# Mutating a nanobody against a response regulator receiver protein

Target, a response regulator receiver protein from Cyanophyceae: MEILVIDYDEYSLLLIDDFLTLNNFQVLTANNARTGLQIAREQQPDLIICELNLPRLSGYEVLRILRSEPSTAGIPFWFLSFEADMATRRRALQQGADGYFTKPINLNELLSAIRDRF

Starting nanobody, numbered sequentially: QVQLVESGGALVQPGGSLRLSCAASGFTGFRRLLRWYRQAPGKEREWVAGILLVFDYTSYEDSVKGRFTISRDDARNTVYLQMNSLKPEDTAVYYCAAREKPSGYYRSVYEYWGQGTQVTVSS

Co-folded model of the target and the binder:
Amino acid sequence: MEILVIDYDEYSLLLIDDFLTLNNFQVLTANNARTGLQIAREQQPDLIICELNLPRLSGYEVLRILRSEPSTAGIPFWFLSFEADMATRRRALQQGADGYFTKPINLNELLSAIRDRF
Amino acid sequence: QVQLVESGGALVQPGGSLRLSCAASGFTGFRRLLRWYRQAPGKEREWVAGILLVFDYTSYEDSVKGRFTISRDDARNTVYLQMNSLKPEDTAVYYCAAREKPSGYYRSVYEYWGQGTQVTVSS
């Protein structure tokens, strides 16, 4: 199972990469939206975990682009963000996200959600 | 240059114990994920156990859970694998692998391997 993680924050990116790798997932990483979109198109990951608040091109815009393209429109897409309020969560799901998780990451909760869904 | 050196492999009887060491040197950034693998003759290398050093979070392959334990000595840059209740099926060369992420290399995630240490469990 291959998971793409998109996050501009190096610490979060490496932590999630290491944790998922330890639990036998294949991990692709991108530190910006443009690279994340390119990897999603080329590698067709089984899951995308994306920071909502990316510089320049937000996580909402990443989601919108992926959903507009037939080859990537069906990829499960989860947000991971410090924004914890319910209005933000509902907006994200209304725009087509398949999940929403808050930082700081509860790693066991993330792992359980992946195993339950896949 | 990053180097990993495994030690502590030996011949033991079934039910015996061993402690393997993985000594690291040359890391310039913070230490990250360290994993133990093993490879029996004629088989593929398989994951055994691992630790996320920042969180002290450990995970074990099911067949070793409860028998093997990771511990660490940060002052010596060494991670240990305590292996108890050893079985003939645990016979393998054991390797440690570690990731280095020096600051400034967003995409350069290198994984380094030691040379391995032989564990033989023989009746």

All structures and binding effects described here are computed, not measured.

## R99Y

Does R99Y undermine what the starting binder already does well? No, it is predicted to build on it. In CDR3, arginine forms salt bridges with target D17 and D18 and hydrogen-bonds to T21, whereas tyrosine keeps only the packing against T21. The binder repositions, however: its R32 reaches target D17, and its R35 meets target L22 and N24, which may compensate. This variant becomes the parent sequence.

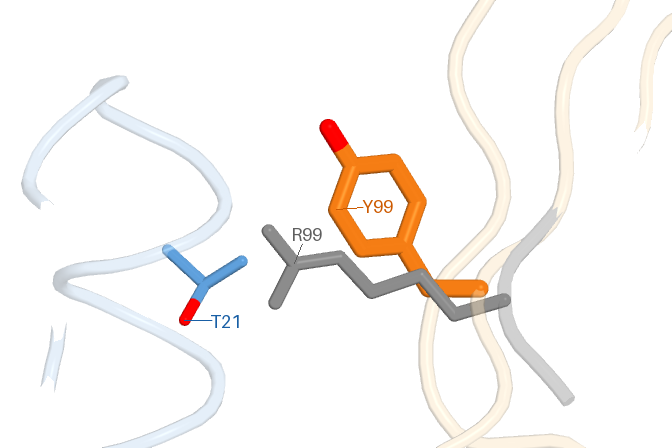
R99Y beside target T21, with the old binder overlaid on the new pose (old side chain gray, new orange, target blue). Only one of the repeated predictions is pictured each time, with dashes for its possible hydrogen bonds; the discussion ignores those that don't recur across predictions.

## Y57L, Y99R, Y106L and R107T

If this variant were made, would it lose grip on the target? No, its predicted grip would tighten. The pose moves again, and restored R99 regains its bonds to target D17, D18 and T21. In CDR2, L57 keeps target F19 but releases L22. CDR3 positions 106 and 107 give up target E2, L28, I39 and Q43, while binder W47 gains target N24 and binder S59 gains target L22 and N23. No single mutation can take the credit, and all four carry forward.

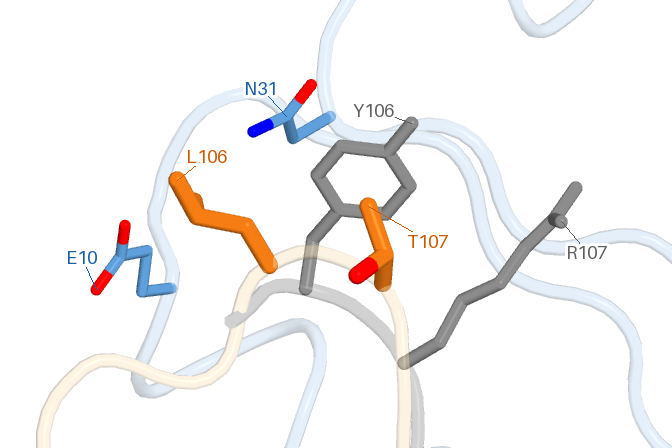
Y106L and R107T with target E10 and N31, the old binder overlaid on the new pose.

## K101R

After K101R, how well does this binder bind? Probably better than before. The CDR3 lysine only grazes target L14, whereas arginine rests against it and forms salt bridges with D17 and D18. Its longer reach and broader charged group plausibly suit these neighboring acids. K101R joins the parent sequence.

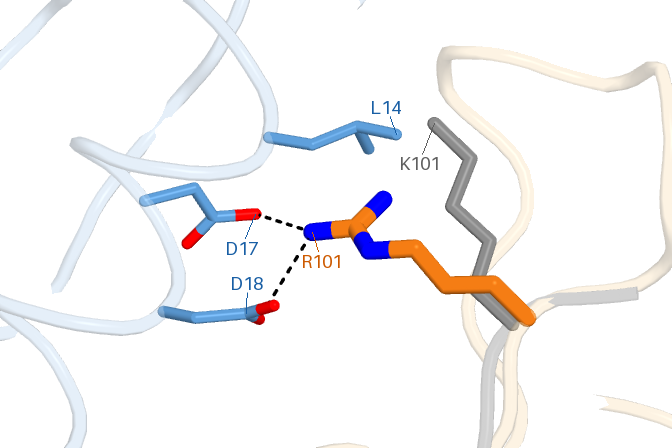
K101R with target L14, D17 and D18.

## S108D

Does S108D damage binding? It doesn't; predicted binding is stable. Neither side chain at this CDR3 position holds a lasting contact with the target, which may explain why the added charge is tolerated. The parent sequence stays.

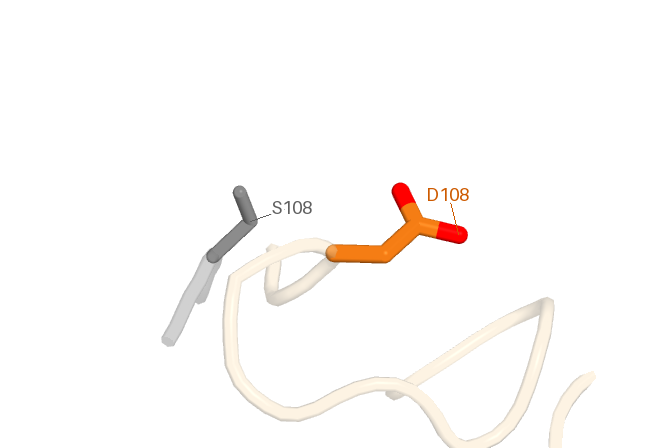
S108D, with no target residue near enough to show.

## R32T

What's the binding outcome of R32T? No meaningful shift is predicted. CDR1 loses a salt bridge to target D18, perhaps a dispensable one because binder R99 and R101 already pair with that acid. The mutation is not kept.

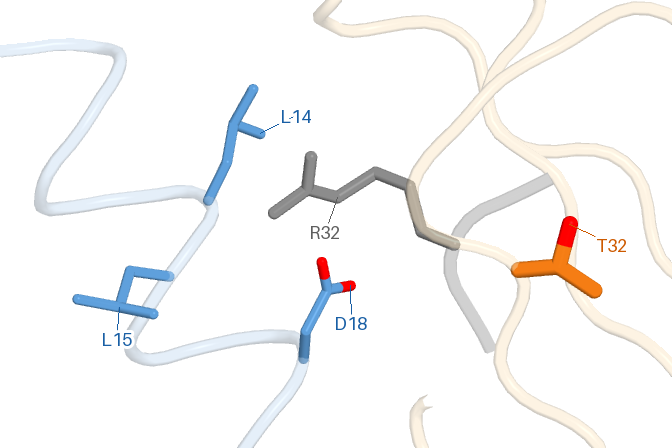
R32T with target L14, L15 and D18.

## I51L, L57N, S59T and R101S

What happens to affinity when these mutations are introduced? Predicted affinity falls sharply. No reliable bound arrangement emerges, so the new contacts are unknown. In the parent sequence, I51 skims target L22, L57 lies against target F19, S59 meets target L22 and N23, and R101 bridges the two aspartates. Removing a hydrophobic side chain and a positive charge could both hurt, but their effects cannot be separated. None is retained.

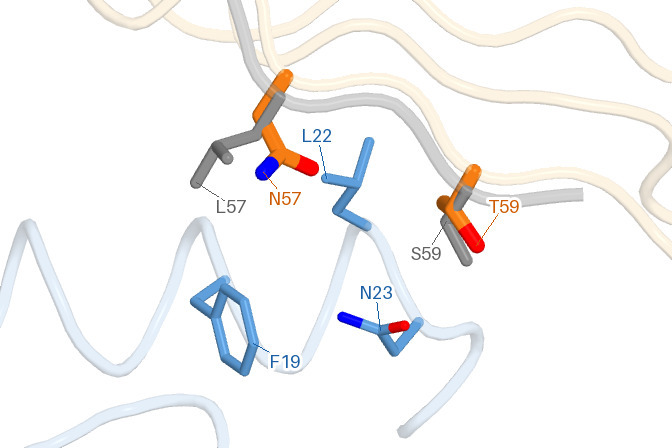
S59T and L57N with target F19, L22 and N23.

## L33R, G50Y, L57I and R99E

Does this set undermine what the parent sequence does well? Yes, it is predicted to undermine it severely, leaving no dependable pose. In CDR1, L33R puts a charge where leucine nestles against target T21 and L22, and R99E places an acid where arginine pairs with target D17 and D18. G50Y adds bulk near target L22, and L57I reshapes the side chain facing target F19. Any could contribute, and all are dropped.

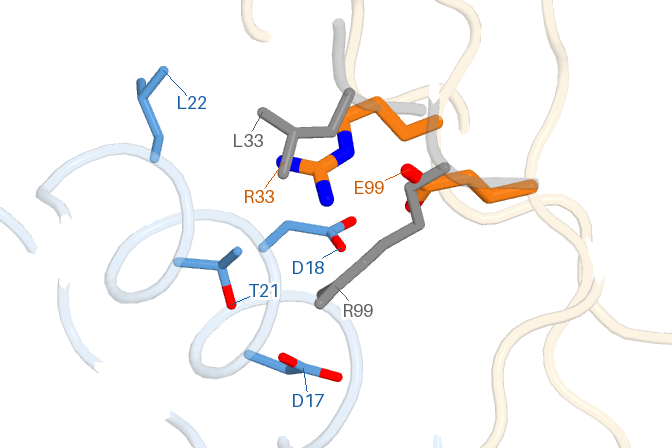
R99E and L33R with target D17, D18, T21 and L22.

## R32T, F55L, L57Y and Y105N

Would a variant with these mutations lose its grip? No, its modelled grip stays about the same. Binder Y57 keeps target F19 and adds L22 and a hydrogen bond to N108. Binder T32 holds target D18 by a hydrogen bond instead of a salt bridge, position 55 still covers target L15, and position 105 remains unengaged. The parent sequence is unchanged.

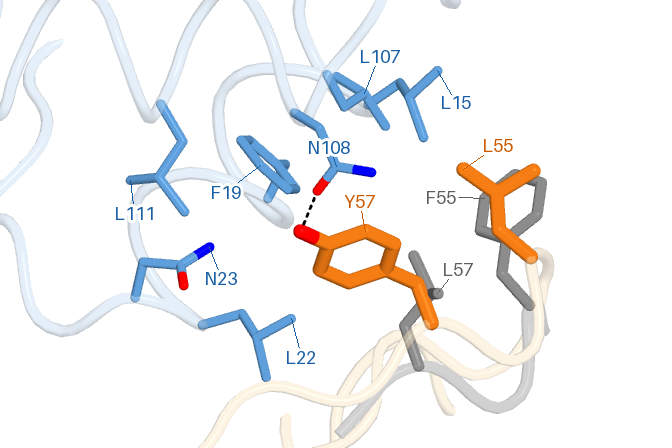
L57Y and F55L with target residues including L15, F19, L22 and N108.

## F55W, R101L, T107S and V109Y

After these mutations, how well does the binder bind? Probably less well than before. Binder L101 preserves the contact with target L14 but loses the salt bridges to D17 and D18, a likely cause though not an isolated one. Binder W55 still meets target L15, S107 loses a faint contact with target T29, and Y109 just brushes target D17. The set is discarded.

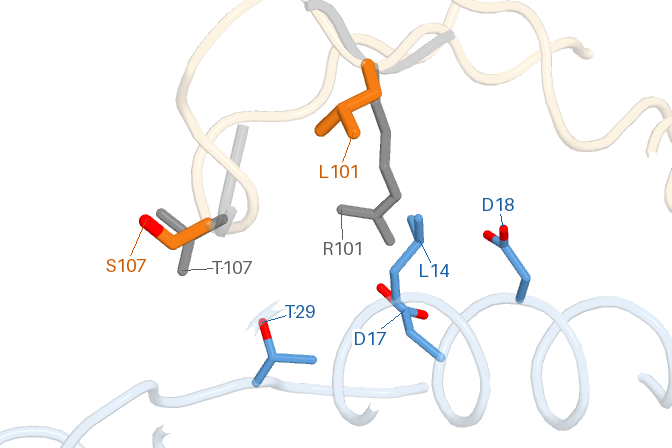
R101L and T107S with target L14, D17, D18 and T29.

## L52V

Does L52V damage binding? It does; predicted binding suffers greatly. This CDR2 residue still touches target D18 and even adds L22, but binder R99 loses its salt bridge to target D18. The shorter, beta-branched valine may disturb the fit around that acid, although the contacts hardly explain so large a drop. L52 stays.

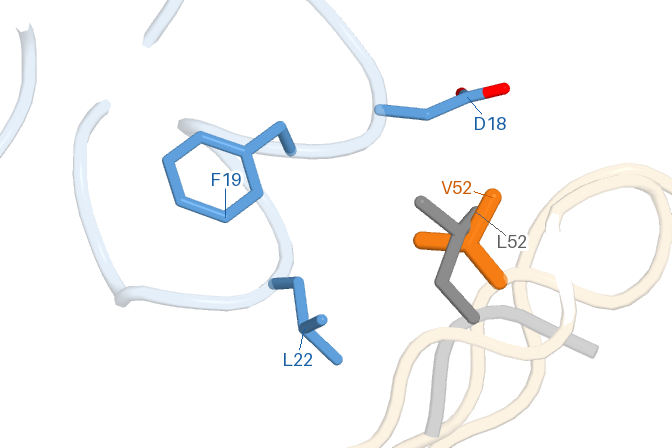
L52V with target D18, F19 and L22.

## G50Y

What's the binding outcome of G50Y alone? A large predicted reduction, with no trustworthy pose. This CDR2 glycine already skims target L22 without a side chain, so there is probably no room for an aromatic ring. The parent sequence keeps G50.

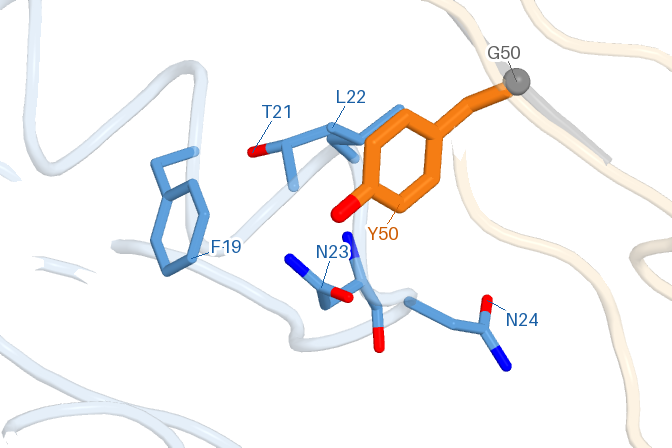
G50Y overlaid on the parent pose, with target F19, T21, L22, N23 and N24.

## L33F, F55L, L57M and S59Y

What happens to affinity when these mutations enter the binder? Computed affinity falls steeply, and the binder cannot be placed with confidence. Its L33 and S59 both normally sit against target L22, so aromatic replacements may crowd that area. The changes at 55 and 57, facing target L15 and F19, look milder, but the cause is unresolved. None carries forward.

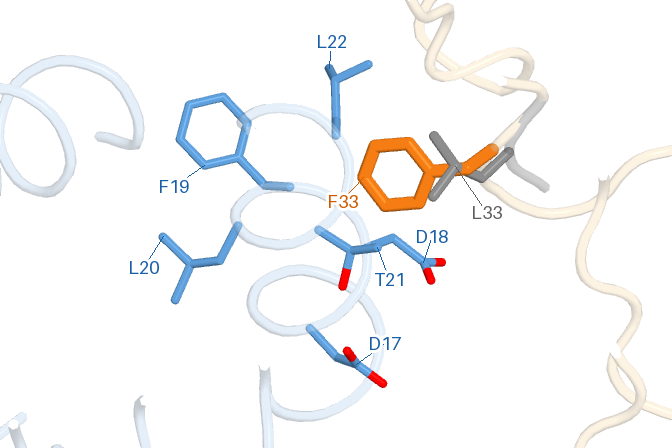
L33F overlaid on the parent pose, with target D17 through L22.

## R99T

Does R99T undermine the parent sequence's hold on the target? Yes, it is predicted to. Threonine loses arginine's links to target D17, D18 and T21 and makes no lasting replacement. Reach may matter as well as charge, since tyrosine, favored in the starting background, still extends to target T21. R99 remains.

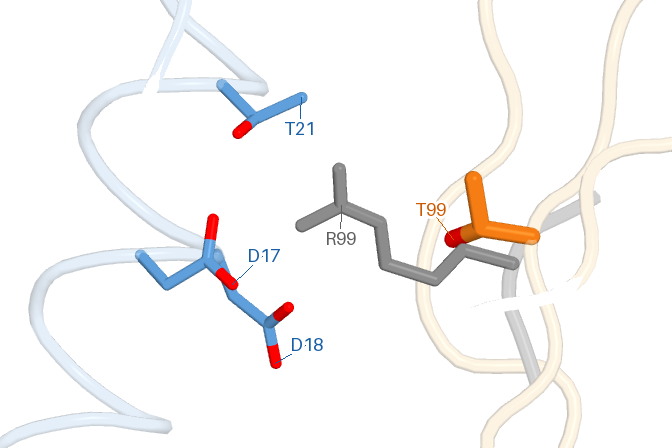
R99T with target D17, D18 and T21.

## L57Y

If the L57Y variant were made, would it lose grip? Yes, its grip is expected to loosen. Tyrosine retains target F19 and adds L22 and a hydrogen bond to N108, so the contacts do not explain the decline. The earlier neutral combination containing L57Y suggests that its effect depends on accompanying mutations. Leucine is kept.

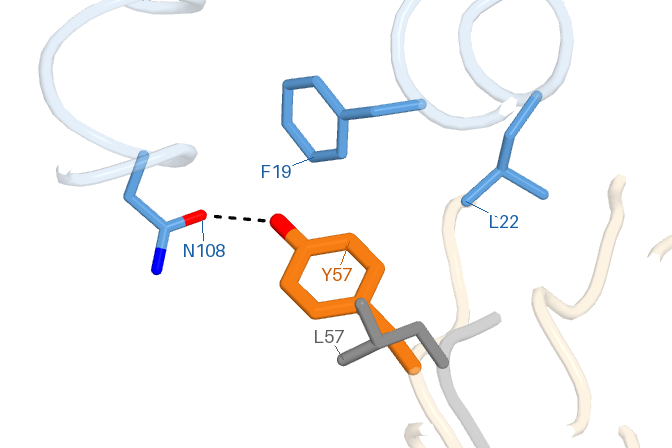
L57Y with target F19, L22 and N108.

## R32T, F55L, D56N and G104R

With these mutations, how well does the binder bind? Probably about as well as before. Position 32 loses its salt bridge to target D18, L55 eases away from target L15, and position 56 stays unengaged. In CDR3, R104 makes only glancing contact with target E10 and L14. These changes seem peripheral, and the parent sequence stands.

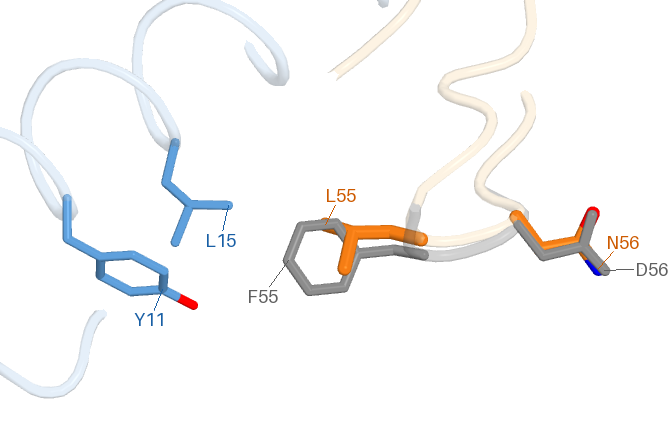
F55L and D56N with target Y11 and L15.

## F55L and P102N

Do F55L and P102N damage binding? They don't; computed binding is stable. Leucine takes over phenylalanine's contact with target L15, suggesting that a ring is unnecessary there. CDR3 position 102 has no persistent contact either way, though binder R99 loses its hydrogen bond to target T21. The pair is not adopted.

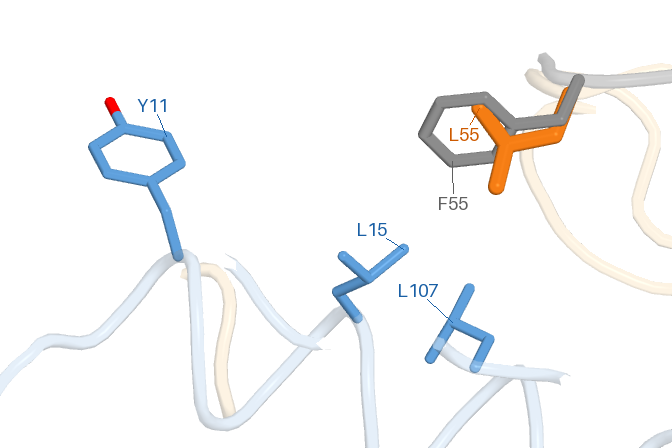
F55L with target Y11, L15 and L107.

## V54Y and F55L

What's the binding outcome of V54Y with F55L? A predicted improvement. In CDR2, valine makes no lasting contact, whereas Y54 reaches target D18 with a hydrogen bond. Binder L55 only brushes target L15 and L107. Because F55L also appears in neutral variants, tyrosine is the likelier contributor, but it is never tested alone. Both mutations are kept.

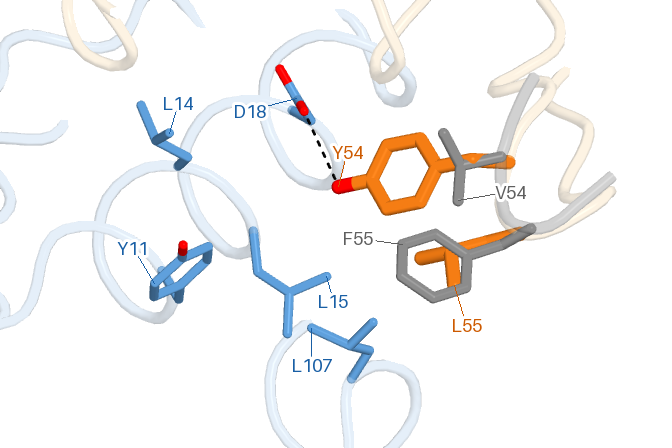
F55L and V54Y with target Y11, L14, L15, D18 and L107.

## The resulting design

The best design overall carries V54Y, F55L, Y57L, K101R, Y106L and R107T: QVQLVESGGALVQPGGSLRLSCAASGFTGFRRLLRWYRQAPGKEREWVAGILLYLDLTSYEDSVKGRFTISRDDARNTVYLQMNSLKPEDTAVYYCAARERPSGYLTSVYEYWGQGTQVTVSS

It is predicted to bind far better than the starting nanobody, with moderate confidence in the modelled interface.

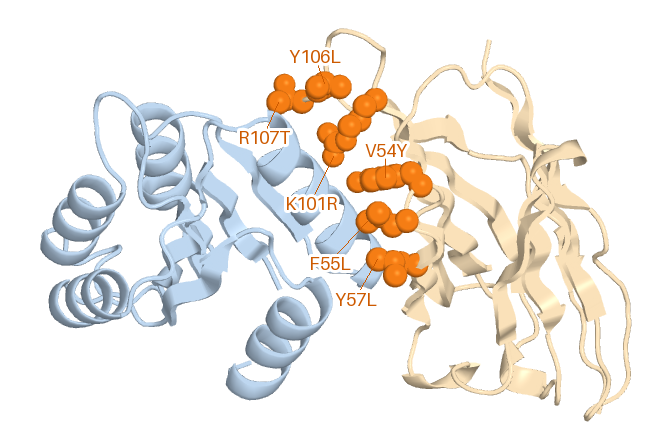
The final complex, with the target pale blue, the binder pale orange and side chains that differ from the start as orange spheres.

## What this target wants from a binder

The predictions favor a binder that serves both the acidic and the hydrophobic parts of a mostly helical site. Target D17 and D18 suit long, positive side chains at binder positions 99 and 101, with arginine preferred to lysine at 101, and possibly a hydrogen-bonding tyrosine at 54. Binder leucines supply much of the packing: L33 against target T21 and L22, L52 against target D18, L57 against target F19, and L106 against target E10 and L14. The binder's small, polar S59 and framework W47 meet target N23 and N24, respectively.

Binder positions 32, 55 and 108 appear tolerant. The predictions disfavor tyrosine at 50, valine at 52, threonine at 99 and tyrosine alone at 57. They also disfavor the combinations that remove R101 or put larger side chains at 33, beside target L22.